The target was general odorant-binding protein 99a-like from Photinus pyralis.

Target sequence: MKNFILLSVVFCTSSAFRFIVNPLYAKSWDAMLDVHREECILESGVNRIEATTSVLTMNLPEDPQFKCFAKCVFQKWGFYDPITNSIDVDKITNSVMGVQKSVVEECFQQYINEVNQCEKVFSVVTCAISKLQSSLI

Starting nanobody, numbered sequentially along its chain: EVQLQESGGGLVQAGGSLRLSCAASGSISDILLSGWYRQAPGKQREVVAVIYSNGSTDYVDSVKGRFTISRDNAKNTVYLQMNSLKPEDTAVYYCNVLSATTGLAKEWGKGTLVTVSS

Structure prediction before any mutation:
């Protein structure tokens, strides 16, 4: 008799972007996120654990609520204008630690035609972190 | 608005020490963290060390164990003690603060030049 139990080791609860950056940057970004965290949890309906742990661990979930949470935070900081569906590259670059203007410009242009506001903000964020990762150690 | 003034730079031999000071003035409530940055010729400005409002600190790997960031809240001053200096530490050093209202302060200071000779 043999008991073949196929053990699926599952990290997959949902798709997520995982990045490795120096905790110095991640903590600074989480500190900015924290200014608006509670308001944006209420607005987006995001899972509170995702909203409190994602940036510190650099494990960004891809569920719609988290994307809208990110959009809400960007909007509260004045980084995203929902009327024009656009980001303020200069404001982000001048306000956020470790961000390079050329990278944000490139990522914004890559998603210039994205009409979903939450998807646009999230895609620009993950694009930018991916391109900056080597300079963020 | 917050205004920042760096001081304490100079010429030092490799293995030497310097202490940088960052005086902050203006409205400085709601500071989330303070940091030291440096810009070497031809390079991007990079963060070196940060101190958070709760007193915890973080450093980039290249300066860990050699540099110490500290803060005097009564004087609104942040320091960077730089020991065991190397020629690779040669840069203009800047400070900045992360505000809960604006993020980084919009106006960087003039910085303070640190030159490390071999």
């Amino acid at each position: 008799m043999k008991n073949f139990i196929l053990l699926s080791v599952v990290f997959c609860t949902s798709s997520a972007f995982r990045f490795i950056v120096n905790p110095l940057y991640a903590k600074s970004w989480d500190a900015m996120l924290d200014v608006h965290r509670e308001e944006c949890i209420l607005e987006s309906g995001v899972n509170r654990i995702e909203a409190t742990t994602s940036v510190l661990t650099m494990n960004l979930p891809e569920d719609p609520q988290f994307k809208c949470f990110a959009k809400c935070v960007f909007q509260k900081w004045g980084f995203y204008d929902p009327i024009t569906n656009s980001i303020d590259v200069d404001k982000i670059t001048n306000s956020v630690m470790g961000v390079q203007k050329s990278v944000v410009e490139e990522c914004f242009q890559q998603y210039i035609n994205e009409v979903n506001q939450c998807e646009k903000v999230f895609s620009v964020v993950t694009c930018a972190i991916s391109k900056l990762q080597s300079s963020l150690i | 608005e917050v205004q920042l003034q760096e001081s304490g730079g100079g010429l030092v031999q490799a293995g030497g020490s310097l202490r940088l000071s960052c005086a902050a003035s203006g409205s400085i409530s709601d500071i989330l963290l303070s940091g030291w940055y440096r810009q070497a010729p031809g390079k991007q400005r990079e963060v070196v060390a940060v101190i958070y409002s709760n007193g915890s600190t973080d450093y980039v790997d290249s300066v860990k164990g050699r540099f110490t960031i500290s803060r005097d809240n009564a004087k609104n001053t942040v320091y960077l003690q730089m020991n065991s200096l190397k020629p690779e530490d040669t840069a203009v050093y800047y400070c900045n603060v992360l505000s809960a209202t604006t993020g980084l302060a919009k106006e960087w200071g003039k910085g303070t030049l640190v030159t490390v000779s071999s």

All structures and binding outcomes here were computer predictions, not measurements.

## Trial 1: Positions 52, 101 and 102

Here Tyr52→Phe/Thr101→Ser/Thr102→Ser raised predicted binding greatly. In CDR2, Phe52 lost the tyrosine's hydrogen bond to the backbone of target Leu24 but still lay against target Lys27. In CDR3, the serines behaved like the threonines: residue 101 grazed target Trp77, and residue 102 kept its backbone hydrogen bond to target Ser95. These contacts did not explain the gain. The variant became the working design.

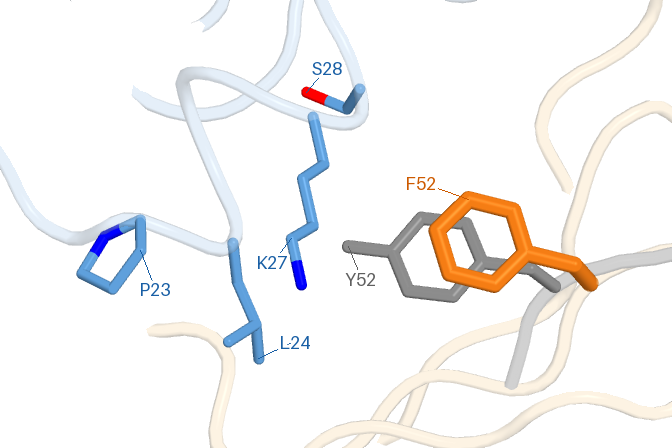
Tyr52→Phe, with the old side chain in gray, the new in orange, and target residues including Leu24 and Lys27 in blue. Throughout, dashed lines are the polar contacts of just the one model drawn; some don't hold up in repeat predictions, and the text doesn't count them.

## Trial 2: Positions 52 and 58

Introduced into the working design, Phe52→Ile/Asp58→Glu was a large setback for predicted binding. Ile52 still met target Lys27 and also reached Ala31. Glu58, also in CDR2, rested against target Pro23, Leu24 and Lys27 but lost aspartate's salt bridge to that lysine. The longer side chain may have misplaced the charge.

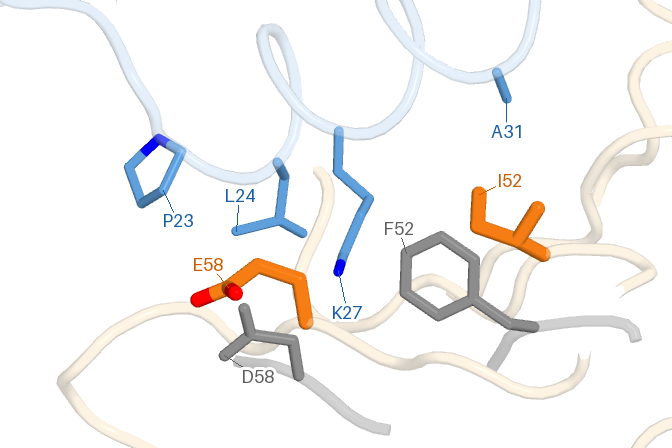
Phe52→Ile/Asp58→Glu beside target Pro23, Leu24, Lys27 and Ala31.

## Trial 3: Positions 99 and 104

For Ser99→Asp/Leu104→Lys, predicted binding was sharply down. In CDR3, Ser99 had grazed target Trp77, while Leu104 had shared a backbone hydrogen bond with target Ser95 and covered Ser95, Val96 and Met97. No reliable complex emerged, perhaps because charges suited this largely nonpolar patch poorly.

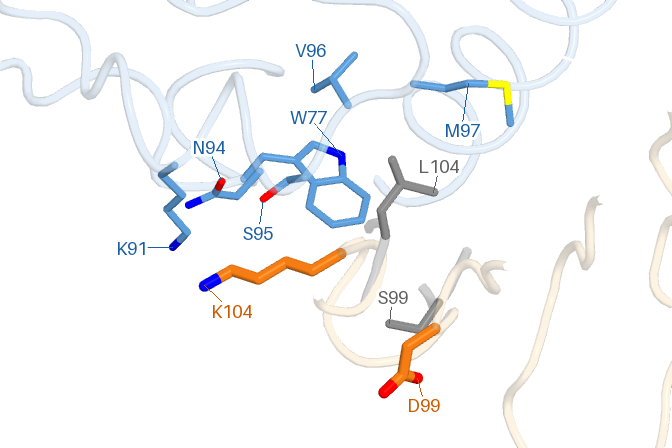
Ser99→Asp/Leu104→Lys overlaid on the earlier pose, near target Trp77, Ser95 and Met97.

## Trial 4: Positions 33 and 104

Here Leu33→Tyr/Leu104→Pro lowered predicted binding greatly. In CDR1, Tyr33 kept leucine's contact with target Ser28, reached Met97 and hydrogen-bonded to the Ser95 backbone. Pro104 still touched target Ser95, but the backbone bonds from binder residues 102 and 104 to that serine disappeared. Proline has no amide hydrogen to donate, which may have contributed.

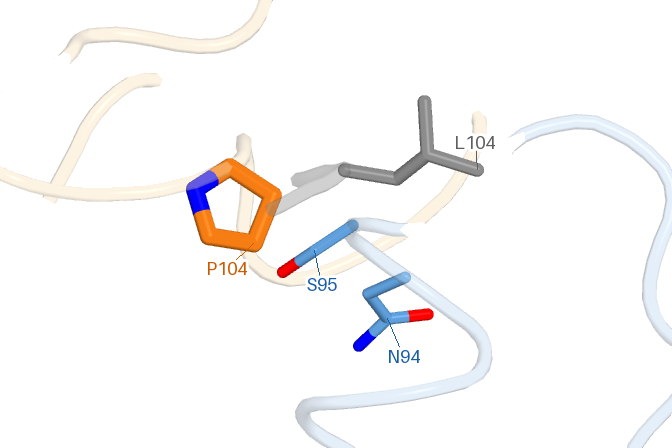
Leu104→Pro near target Asn94 and Ser95, with the old binder overlaid on the new pose.

## Trial 5: Positions 58 and 59

Introduced into CDR2, Asp58→Tyr/Tyr59→Trp was a major setback for modelled binding. Tyr58 touched target Leu24 and Lys27 but, being uncharged, could not keep the salt bridge. Trp59 lost tyrosine's faint contact with target Leu24. As in trial 2, the missing bridge was a plausible cause, though not tested alone.

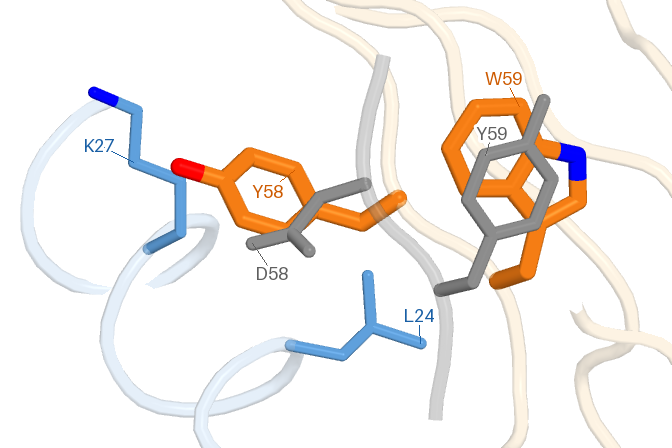
Asp58→Tyr/Tyr59→Trp with target Leu24 and Lys27.

## Trial 6: Positions 100 and 106

For Ala100→Arg/Lys106→Pro, predicted binding was up. Arg100 leaned on target Val35 as alanine had, and Pro106 gave up lysine's marginal contact with target Asn94. No new contact explained the gain, although proline might have stiffened CDR3. Both substitutions joined the working design.

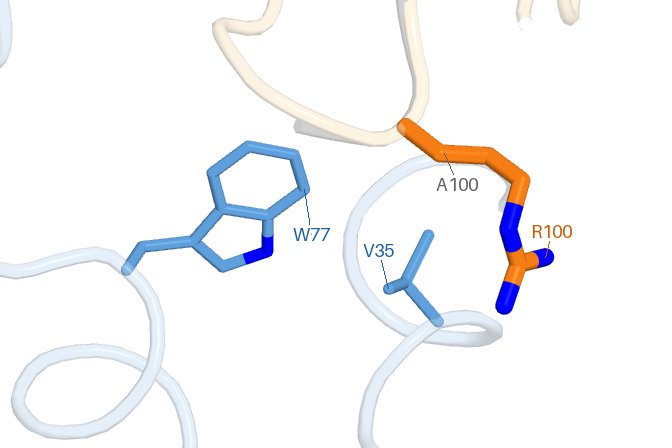
Ala100→Arg beside target Val35 and Trp77.

## Trial 7: Positions 33 and 104

Repeated on the updated working design, Leu33→Tyr/Leu104→Pro lowered predicted binding steeply. The binder shifted, and Tyr33 extended its contacts from target Ser28 to Ala31 and Met97. Pro104 only brushed target Trp77, and both backbone bonds to target Ser95 vanished again. The added contacts apparently could not compensate for a loosened CDR3.

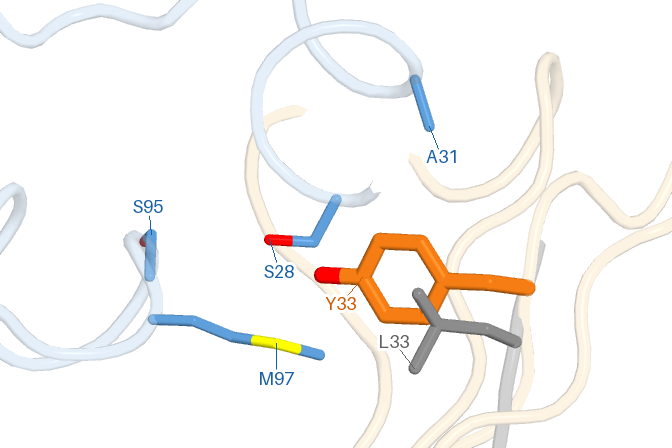
Leu33→Tyr among target Ser28, Ala31, Ser95 and Met97.

## Trial 8: Positions 33, 103 and 104

Introduced together, Leu33→Asn/Gly103→Phe/Leu104→His was a severe setback for computed binding. The leucines had rested on target Ser28 and Ser95, while Gly103 had skimmed target Met32, Trp77 and Ser95. The variant could not be placed confidently. Polar replacements for the leucines, or crowding by the phenyl ring, might have been responsible.

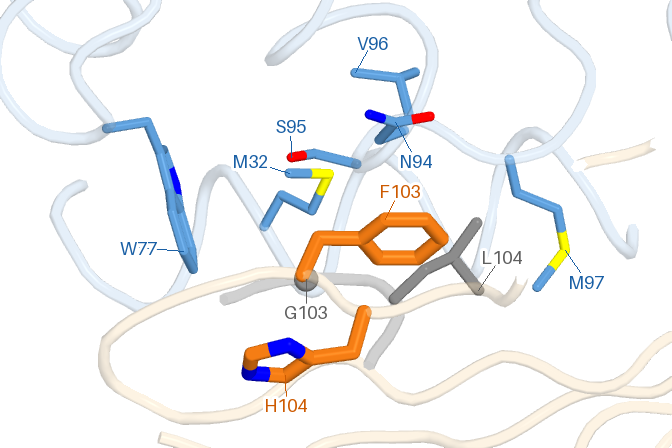
Gly103→Phe/Leu104→His with target Met32, Trp77 and Ser95.

## Trial 9: Positions 52, 59 and 100

For Phe52→Gln/Tyr59→Ala/Arg100→Ser, predicted binding was far lower. Gln52 lost the ring's contact with target Lys27, and Ala59 lacked the backbone hydrogen bond that Tyr59 made to target Asn22 in the working design. Ser100 still touched target Val35. The lost contacts suggested a weaker CDR2 grip, without singling out one substitution.

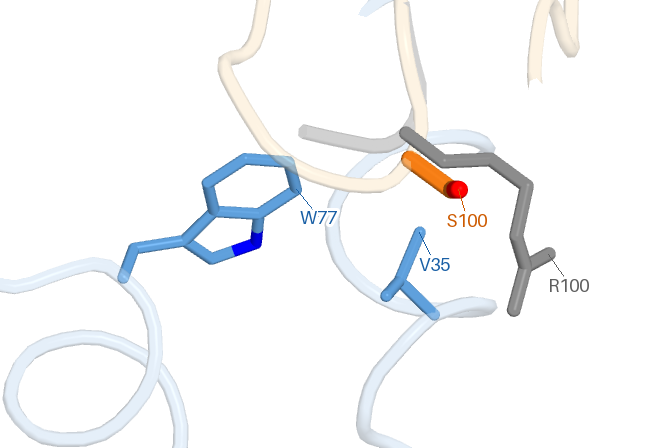
Arg100→Ser beside target Val35 and Trp77.

## Trial 10: Positions 52, 102 and 103

Here Phe52→Leu/Ser102→Thr/Gly103→Leu cut predicted binding sharply. The substitutions removed the ring lying on target Lys27, branched the residue bonded to target Ser95, and added bulk near target Met32 and Trp77. Without a dependable structure, the cause stayed unclear.

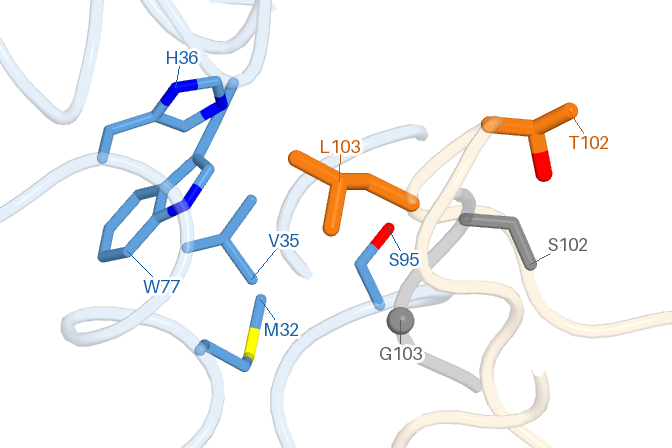
Ser102→Thr/Gly103→Leu with target Met32, Val35, Trp77 and Ser95.

## Trial 11: Positions 32, 103 and 104

Introduced into this binder, Leu32→Asn/Gly103→Ser/Leu104→Asn was a large setback for predicted binding. Leu32 in CDR1 had covered target Ala31, Gly103 had skimmed target Met32 and Trp77, and Leu104 had held target Ser95. No convincing arrangement was found, possibly because polar side chains were costlier to bury there.

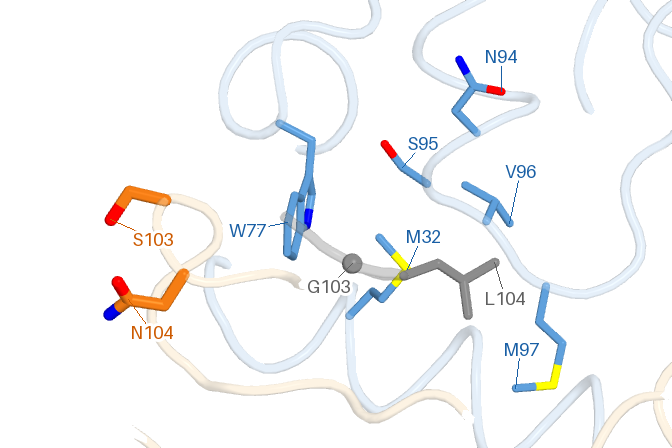
Gly103→Ser/Leu104→Asn overlaid on the earlier pose, near target Met32, Trp77 and Ser95.

## Trial 12: Positions 32, 59 and 100

For Leu32→Val/Tyr59→Trp/Arg100→Lys, computed binding was down steeply. The shorter Val32 scarcely reached target Ala31, Trp59 lost the backbone bond to target Asn22, and binder Val50 parted from target Leu24. Lys100 stayed on target Val35. Each substitution preserved its chemical class, but small losses of fit may have added up.

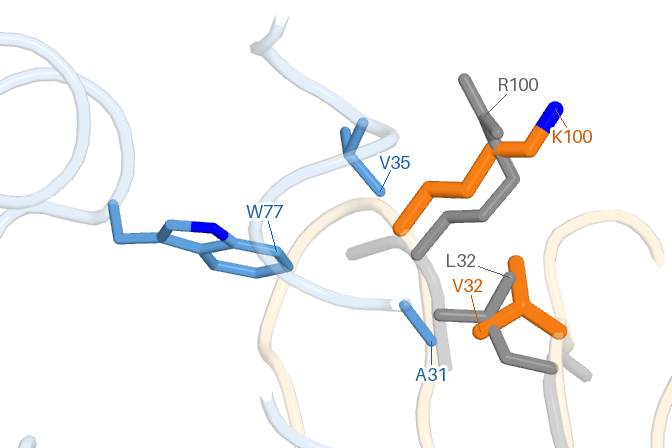
Leu32→Val/Arg100→Lys with target Ala31, Val35 and Trp77.

## Trial 13: Positions 58, 99 and 101

Here Asp58→Asn/Ser99→Gly/Ser101→Ala lowered predicted binding greatly and left no trustworthy pose. Asparagine matched aspartate in size but lacked the charge to pair with target Lys27. Both serines had only grazed target Trp77, so the salt bridge was again a suspect, though glycine could also have made CDR3 too flexible.

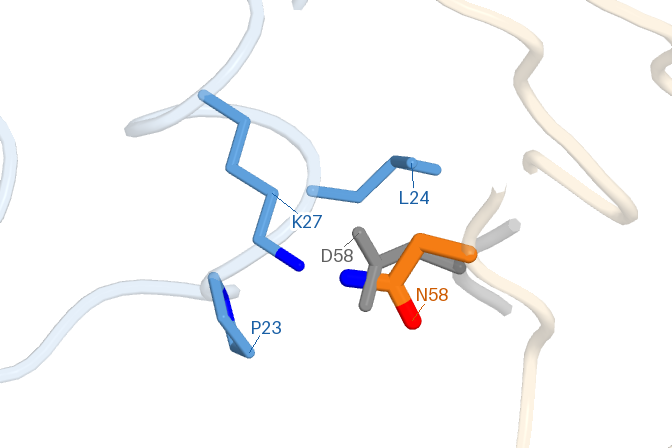
Asp58→Asn with target Pro23, Leu24 and Lys27.

## Trial 14: Positions 33, 103 and 104

Introduced into the working design, Leu33→Tyr/Gly103→Ile/Leu104→Pro was an improvement for predicted binding. Tyr33 spanned target Ser28 and Met97. Where glycine had offered little, Ile103 nestled against target Met32 and Val35, and Pro104 settled on target Trp77, Phe79 and Ser95. Both backbone bonds to that serine were lost, but binder Arg100 gained a salt bridge to target Asp34, and binder Pro106 reached target Ser95.

Only Gly103→Ile distinguished this variant from trial 7, so it accounted for the reversal in this setting. Its nonpolar side chain probably let CDR3 trade backbone bonds for hydrophobic packing. All three substitutions were carried forward.

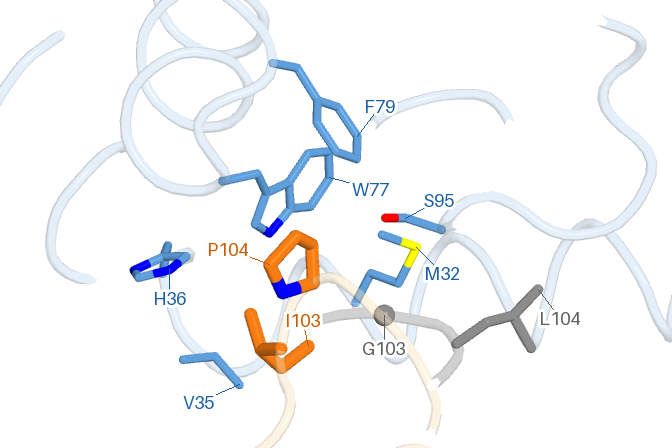
Gly103→Ile/Leu104→Pro near target Met32, Val35, Trp77 and Phe79, with the old binder overlaid on the new pose.

## Trial 15: Positions 33, 50 and 104

For Tyr33→Ile/Val50→Ile/Pro104→Met, predicted binding was sharply down. Ile33 lost target Met97, while Ile50 in CDR2 kept valine's contacts with target Leu24 and Met97. Met104 lay on target Asn94 and Ser95, having left Trp77 and Phe79. The binder shifted and lost its bonds to target Asn22 and Asp34, suggesting that Tyr33, Pro104 or both had helped orient it.

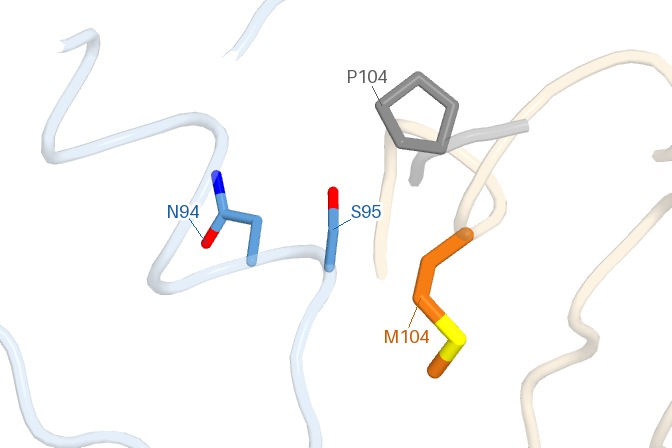
Pro104→Met near target Asn94 and Ser95, with the old binder overlaid on the new pose.

## What the predictions favored

The best design came from trial 14, with a confidently modelled interface and far better predicted binding than the start. It carried Leu33→Tyr/Tyr52→Phe/Ala100→Arg/Thr101→Ser/Thr102→Ser/Gly103→Ile/Leu104→Pro/Lys106→Pro.

Final sequence: EVQLQESGGGLVQAGGSLRLSCAASGSISDILYSGWYRQAPGKQREVVAVIFSNGSTDYVDSVKGRFTISRDNAKNTVYLQMNSLKPEDTAVYYCNVLSRSSIPAPEWGKGTLVTVSS

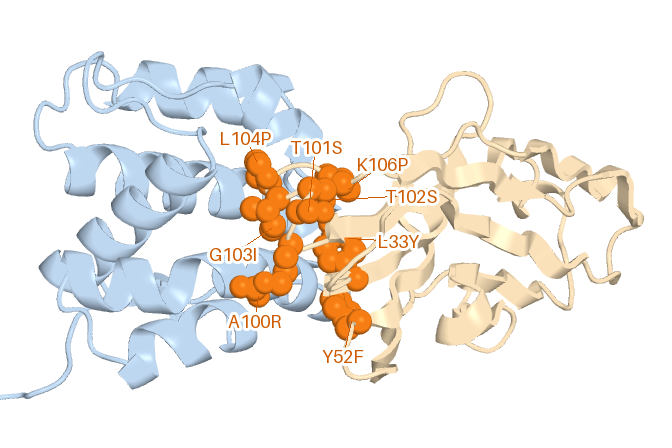
The final complex, with the target in pale blue, the binder in pale orange and side chains changed from the start as orange spheres.

In CDR2, the predictions favored a short acid, Asp58, and an aromatic ring, Phe52, against target Lys27, with Tyr59 keeping its backbone bond to target Asn22. Hydrophobic binder residues Tyr37, Val47 and Val50 together covered target Leu24, Tyr25 and Met97. In CDR1, nonpolar Leu32 reached target Ala31, and the large Tyr33 bridged target Ser28 and Met97.

In CDR3, they favored nonpolar Ile103 on target Met32 and Val35, compact Pro104 on target Trp77 and Phe79, and positive Arg100 beside target Asp34. They disfavored the Tyr33 and Pro104 pair without Ile103, losing the salt bridge from Asp58, and asparagine, histidine or lysine in place of the contacting leucines. Because substitutions came in groups, most of these preferences for single positions remained inferences.